# Nanobody variants against a bacterial YchJ-like protein

The starting design is a 123-residue nanobody (VHH) that lays its three CDR loops across the helices and strands of its target, a bacterial YchJ-like middle NTF2-like domain-containing protein.

Target sequence: MQCYCGSKKDFSGCCEPFLKDSSKPLTCEELMRSRYSAYLLVNADYIINTTVKENRYEDDLELIKEYAKSVTWLSLEILHVEKNIVEFKAYYRDVNGVKVQHEKSNFVYEDDMWLYKDGKLFNSKIERNKPCPCGSGKKYKKCCEKQATL

Starting nanobody: QLQLQESGPGLVKPSETLSLTCTVSGGSVRSWYAVWSWIRQPPGKGLEWIGHIRGSGNAYYNPSLENRVTISVDTSKNQFSLKLSSVTAADTAVYYCARSLHFGPDSLDFNYRGQGTLVTVSS

The predicted pose of the binder on its target:
């Protein structure tokens, strides 16, 4: 099956080995893609275990599960990659329609593994003339945007 | 077990600043995955979302209020706060703090809410 992260690779050759702990991401982009797949699969332990220890708090496991379950994940778009930075848009659907989480995420390499540190969120809109994130093949303005006004 | 408690003055004069604090116990305001919210219910009306903040300090406000509202986090006291400036009688409401499920506008989708505190704006 094609990987959830949008790499167009098979899941077994992309994110699955990382999620199964049979290999480690070699770049922060690989880590970011695997964390997106983990959210879609509601694998909260992977999210916690790939977050820097100083940013782990009591209740995080349940919070991550609640968040991941509350939406339908649609697609991931990588905007920019540096050694320690991934900027992305993650599209999702909730009861109010299609939304986007636009984040510039900081990563660190510690103890022979990549870890998510933190990120800056941007207030972004879904582009009206681009293909809808739902995968219909229609423009957003003629697909999910139109349905949200009904 | 997460508990949220609103505190602050119940009476505020017009044109002054409404200031409320939410004390969080059984959880951490620093949690990167938690979204902390202020909502209100004017007398006889439905709930109105005021804004959200994460422990990182990243906040998002209701556009109708954004010029008058500030939400902040005090990690040392495990609290988050609301300041609403230049209040009028229209700001009289029961104010609630809450833990929301999503970061973004119009999120009344929360899983924990405080008891609420009535704030009256009156001369």
């Amino acid at each position: 099956m094609q990987c959830y992260c949008g790499s167009k690779k098979d899941f077994s050759g992309c994110c699955e080995p990382f999620l199964k702990d049979s290999s480690k991401p070699l770049t922060c982009e690989e880590l970011m893609r695997s964390r997106y797949s983990a959210y879609l699969l509601v694998n909260a332990d992977y999210i916690i275990n790939t977050t820097v220890k100083e940013n782990r708090y009591e209740d995080d496991l349940e919070l991550i599960k609640e968040y991941a379950k509350s939406v339908t994940w649609l697609s991931l778009e990588i905007l920019h990659v540096e050694k320690n930075i991934v900027e992305f848009k993650a599209y999702y659907r909730d009861v109010n329609g299609v939304k986007v989480q636009h984040e510039k995420s900081n990563f660190v390499y510690e103890d022979d593994m990549w870890l998510y540190k933190d990120g800056k969120l941007f207030n972004s809109k879904i582009e009206r003339n681009k293909p809808c994130p739902c995968g219909s093949g229609k423009k957003y303005k003629k697909c999910c945007e139109k349905q949200a006004t009904l | 077990q997460l508990q949220l408690q609103e505190s602050g003055p119940g009476l505020v004069k017009p044109s002054e600043t409404l200031s409320l604090t939410c004390t969080v116990s059984g959880g951490s305001v620093r949690s990167w995955y938690a979204v902390w919210s202020w909502i209100r219910q004017p007398p006889g009306k439905g709930l109105e979302w005021i804004g959200h903040i994460r422990g990182s300090g990243n906040a998002y406000y209701n556009p109708s209020l954004e010029n008058r509202v500030t939400i902040s986090v005090d990690t040392s006291k495990n609290q988050f706060s609301l300041k609403l400036s230049s209040v009028t009688a229209a700001d009289t409401a029961v104010y609630y703090c809450a833990r929301s499920l999503h970061f973004g506008p119009d999120s009344l989708d929360f899983n924990y809410r405080g008891q609420g505190t009535l704030v009256t704006v009156s001369s």

Numbering is sequential along each chain and follows no antibody scheme. In CDR1, Y33 sits among target helix residues, while S28, R30 and S31 gather around target Y57. CDR2 meets target L121 and N123, and CDR3 lies along the target helix bearing L63, E66 and S70.

All structures here are computed, and every verdict rests on predicted interface scores rather than measured affinities. Each trial alters the template, meaning the best design so far, and is compared with it. Changes are always in the nanobody.

1. H102 in CDR3 rests against target S70. What does H102→G do? Result: A large predicted loss. No reliable binding pose emerges, which suggests that this side chain helps seat CDR3, or that glycine leaves the loop too flexible.

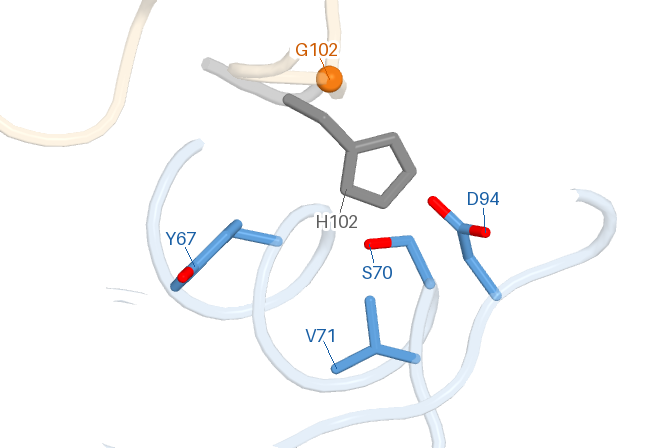
H102→G, overlaid on the template's pose near target Y67, S70, V71 and D94, with the old residue gray, the new one orange and the target's residues blue. Here and below, any dashes link polar atoms that lie close in one sampled model; the text follows the consensus of the predictions, so the two can differ.

2. W32 in CDR1 lies against target E103 and Y116. How does W32→R compare? Result: It is about level by the score, so the template stays. The pose shifts, and arginine forms a salt bridge with target E103 and a hydrogen bond to Y116, perhaps an even trade for aromatic packing.

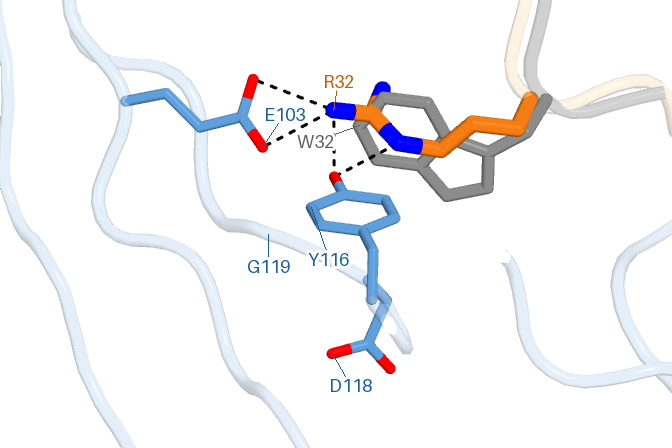
W32→R beside target E103, Y116, D118 and G119.

3. Y60 in CDR2 touches target N123, while R99 in CDR3 lies on target L63 and forms salt bridges with D59 and E66. What follows from Y60→Q with R99→K? Result: The pair is expected to reduce affinity sharply, and the nanobody cannot be placed with confidence. Lysine keeps the charge without arginine's reach, but either change could be responsible.

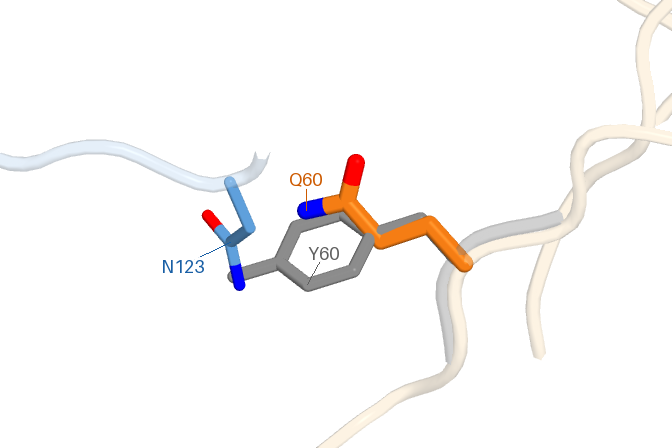
Y60→Q near target N123, overlaid on the template's pose.

4. W32 contacts target E103 and Y116, and F103 in CDR3 only grazes target Y92. What if W32→R is joined by F103→V? Result: No appreciable predicted difference, and neither is kept. In a shifted pose, R32 repeats its bonds from trial 2, and the V103 backbone hydrogen-bonds to target N96. The ring at 103 appears dispensable here.

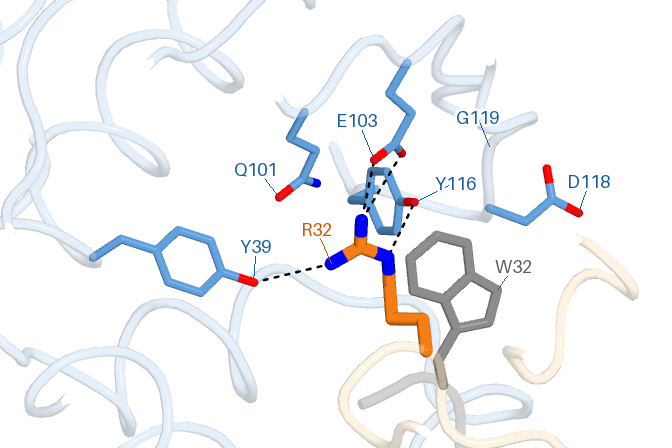
W32→R in the double variant, with target Y39, Q101, E103 and Y116.

5. P105 in CDR3 has no consistent contact with the target. How does P105→F fare? Result: It is superior by the score and enters the template. Phenylalanine lies against target L121, F122 and N123. As the pose shifts, nanobody Y60 hydrogen-bonds to the target L121 backbone and F103 reaches target Y67. Either the added packing or release from proline's rigid backbone could explain this.

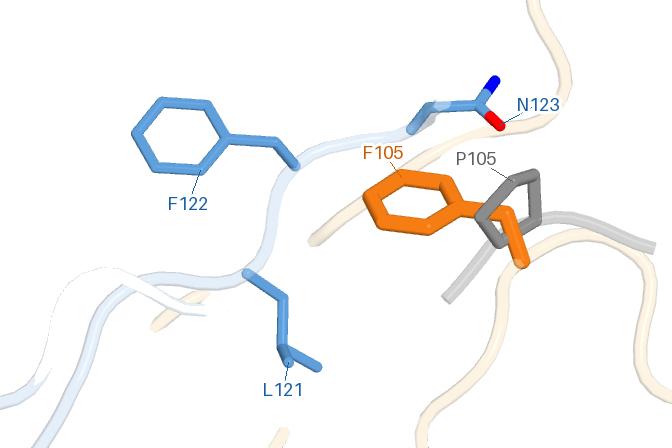
P105→F beside target L121, F122 and N123, with the old nanobody overlaid on the new pose.

6. R99 now touches target L63 and pairs with E66. What is the effect of R99→Y? Result: The variant is far inferior by the score and has no dependable pose. A rigid, neutral ring probably cannot replace a long, positive side chain beside this acidic helix.

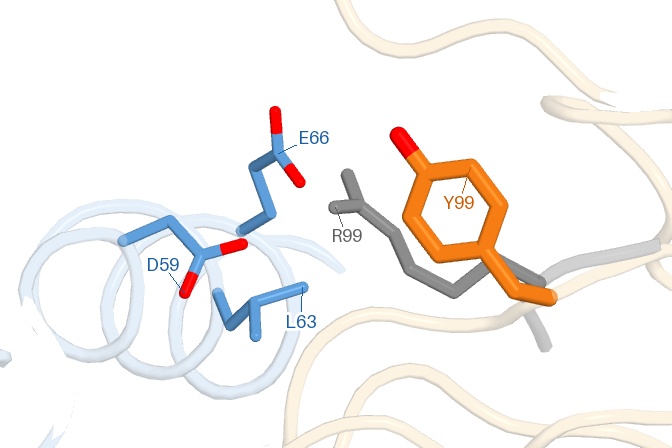
R99→Y, overlaid on the template's pose near target D59, L63 and E66.

7. H102 now nestles against target Y67, V71 and D94 and hydrogen-bonds to S70. What happens with H102→I? Result: A predicted loss. Isoleucine contacts target Y67, V71 and Y92, but its side chain cannot hydrogen-bond, and nanobody Y33 also loses its bond to target R35. The site seems to need polarity as well as bulk.

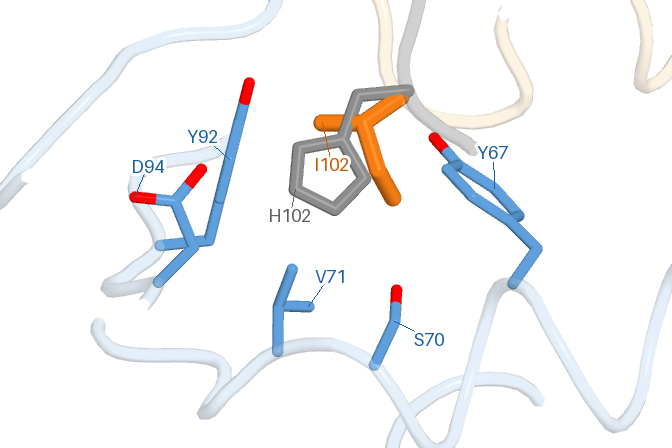
H102→I among target Y67, S70, V71, Y92 and D94.

8. In the current pose, W32 leans on target N55 and D118 and hydrogen-bonds to the K117 backbone. Where does W32→T rank? Result: It is expected to enhance affinity and is carried forward. Threonine only brushes those residues and target Y116, while nanobody L101 gains contact with target S70. The contacts do not readily explain the gain, though tryptophan may have been an awkward fit.

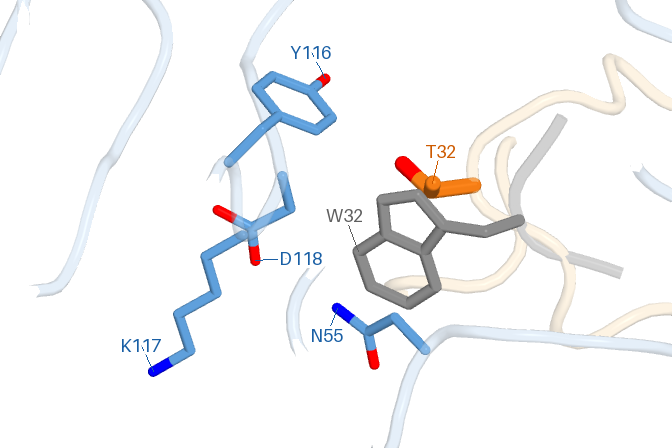
W32→T beside target N55, Y116, K117 and D118.

9. Y33 hydrogen-bonds to target R35 and T51 and fits against I47, D60, L63 and I64. What does Y33→I bring? Result: A large predicted loss. Isoleucine retains only target L63 and I64, and nanobody S28 and S31 come away from target Y57. Tyrosine probably anchors CDR1 by spanning a hydrophobic patch and reaching polar partners with its hydroxyl.

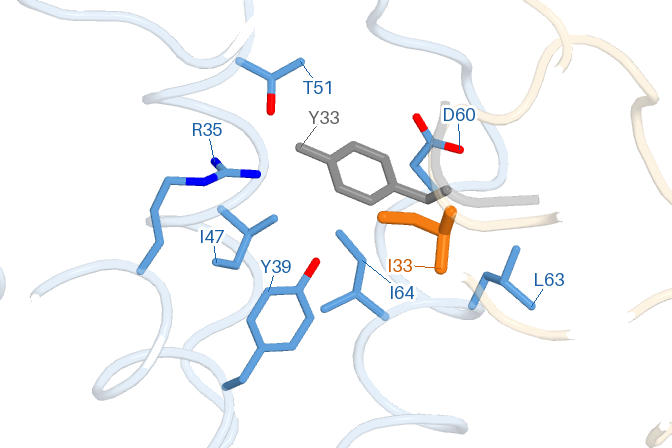
Y33→I among target R35, I47, T51, D60, L63 and I64.

10. F103 sits against target Y67, Q101 and L121. How does F103→M compare? Result: The two are roughly tied by the score, and F103 stays. Methionine merely skims the same residues, so close packing here seems to add little.

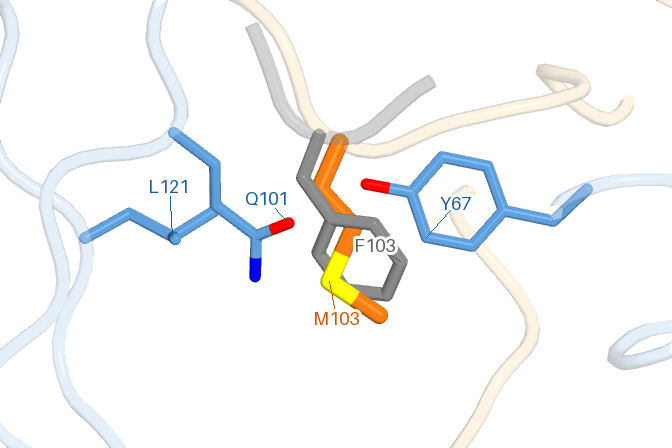
F103→M with target Y67, Q101 and L121.

11. L101 in CDR3 lies along target E66 and S70. What comes of L101→H? Result: This change is expected to reduce affinity. Histidine contacts target Y67 and S70, and CDR1 gains hydrogen bonds but loses packing against target Y57 and T51. A polar ring may fit this helix surface less well than leucine.

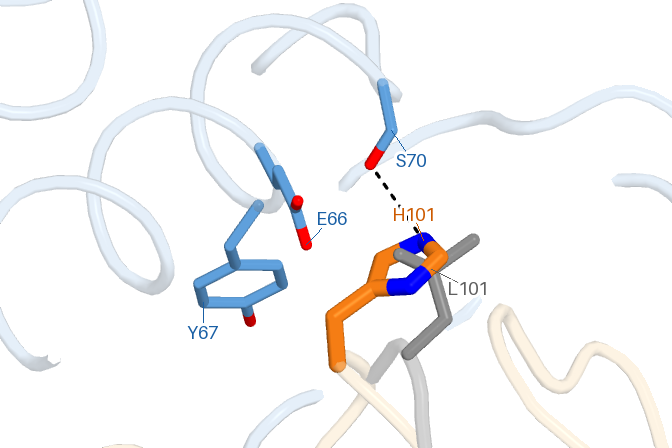
L101→H beside target E66, Y67 and S70.

12. F105 covers target L121, F122 and N123. What does F105→G do? Result: The prediction hardly moves, and the template keeps F105. Glycine makes no lasting contact, while nanobody N58 picks up target K120 and L121, and Y60 reaches target N123. The gain in trial 5 may therefore owe more to removing proline than to adding a ring, although CDR2 may also be compensating.

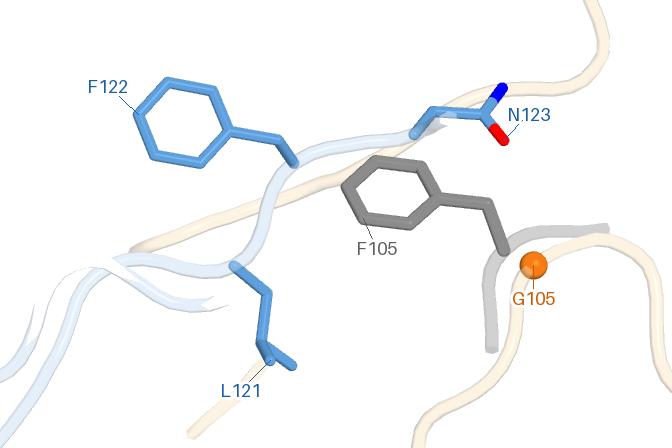
F105→G beside target L121, F122 and N123.

13. Y33 bonds to target R35 and T51 amid helix side chains, and H102 bonds to target S70 and D94. What follows from Y33→S with H102→Y? Result: The pair is far inferior by the score, with no trustworthy pose. Serine is probably too short for the first site, and tyrosine may crowd the second, but their effects cannot be separated.

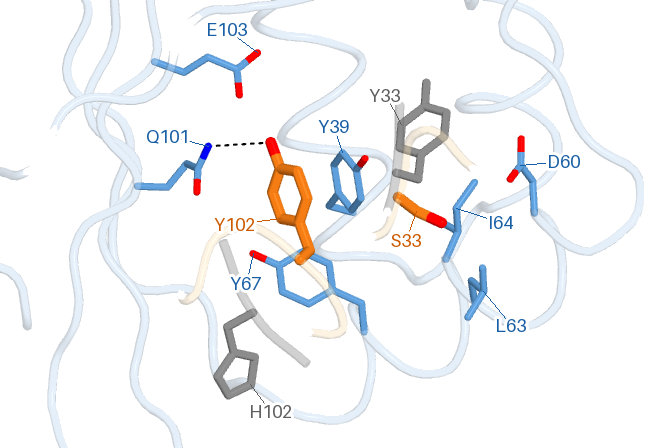
Y33→S and H102→Y, with target Y39, D60, L63, I64, Y67, Q101 and E103.

14. F103 still contacts target Y67, Q101 and L121. How does F103→P fare? Result: It is about even by the score and is not adopted. Proline touches only target Y67, while CDR1 trades some packing for hydrogen bonds to target N55, D59 and D60. Position 103 again looks tolerant.

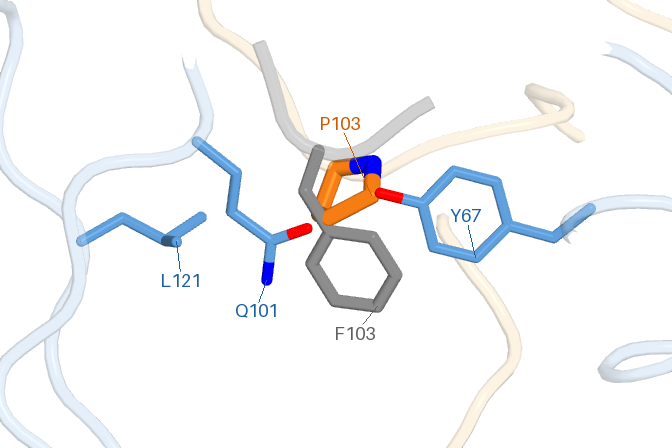
F103→P with target Y67, Q101 and L121.

15. Y60 rests on target L121 and hydrogen-bonds to its backbone, and F103 meets target Y67, Q101 and L121. What about Y60→F with F103→L? Result: Together they give a predicted loss. F60 touches target L121 and F122 without the hydrogen bond, L103 misses target Y67, and H102 loses its bond to target S70. Given the tolerance at 103, the missing hydroxyl is the likelier cause, though no trial isolates it.

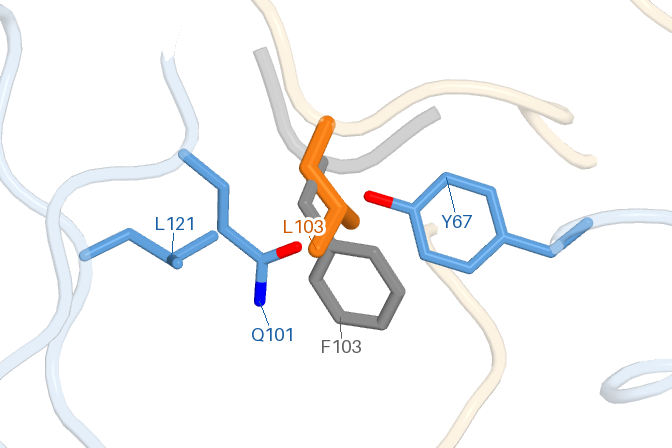
F103→L with target Y67, Q101 and L121.

16. T32 lightly touches target N55, Y116, K117 and D118, and G104 in CDR3 just reaches target Y92 and V100. Where does T32→L with G104→E rank? Result: The pair is superior by the score, and both join the template. Leucine settles against target N55, Y116 and D118. Glutamate hydrogen-bonds to target Y92 and forms a salt bridge with K99, despite the like charge of target D94 nearby. Either change, or both, may supply the gain.

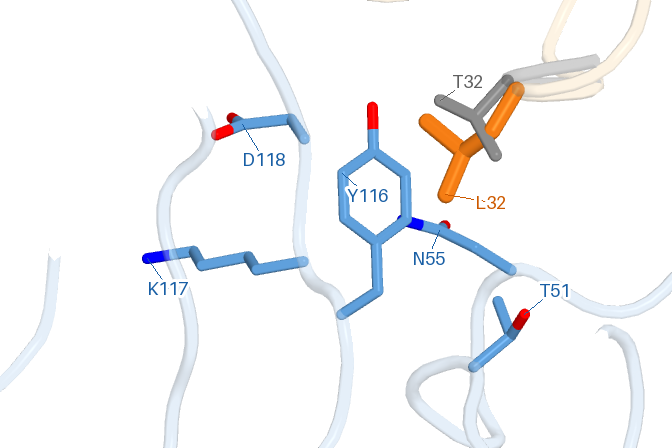
T32→L among target T51, N55, Y116, K117 and D118.

17. R30 in CDR1 lies against target Y57 and hydrogen-bonds to it. What is the effect of R30→G? Result: A predicted gain, and the change is kept. Glycine scarcely meets target Y57, but nanobody S28 now bonds to target D59 through both backbone and side chain. Glycine's flexibility may let CDR1 settle more favorably.

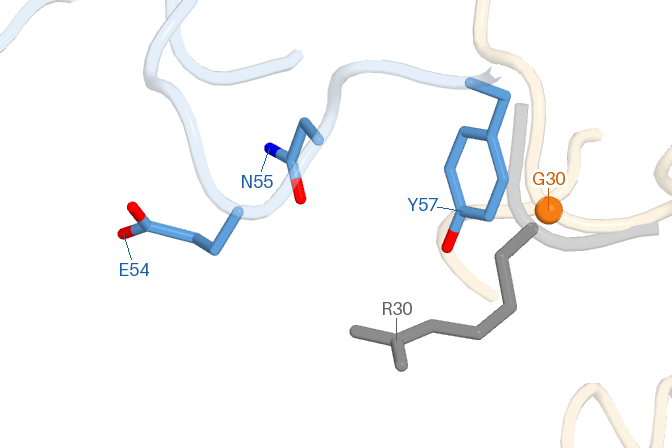
R30→G near target E54, N55 and Y57.

The best design of the series carries R30→G, W32→L, G104→E and P105→F. It is far superior to the start by the score, and its interface is predicted with confidence.

Final nanobody: QLQLQESGPGLVKPSETLSLTCTVSGGSVGSLYAVWSWIRQPPGKGLEWIGHIRGSGNAYYNPSLENRVTISVDTSKNQFSLKLSSVTAADTAVYYCARSLHFEFDSLDFNYRGQGTLVTVSS

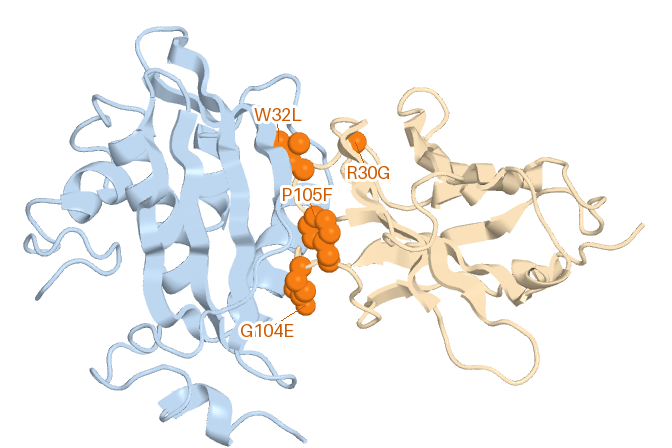
The final complex, with the target pale blue, the nanobody pale orange and the side chains that differ from the start as orange spheres.

The predictions favor a binder anchored on the target's helices. Position 33 wants tyrosine, to pack among target I47, L63 and I64 and bond to R35 and T51. Position 102 wants histidine, a compact polar ring that lies on target Y67 and bonds to S70 and D94. Leucine at 101 and arginine at 99 suit the surface around target L63 and E66, although R99 has no salt bridge in the final model, so charge alone may not explain its value. Along the target's strands, the favored design has Y60 bonding to the target L121 backbone and R54, never varied, pairing with target E103.

Around these anchors, the predictions favor glycine at 30, phenylalanine or glycine over proline at 105, and a side chain smaller than tryptophan at 32, best as leucine together with glutamate at 104. Position 103 accepts several nonpolar residues. The changes to avoid, by these predictions, are those that strip the hydrogen-bonding rings from 33, 102 and probably 60, or that put tyrosine at 99 or histidine at 101.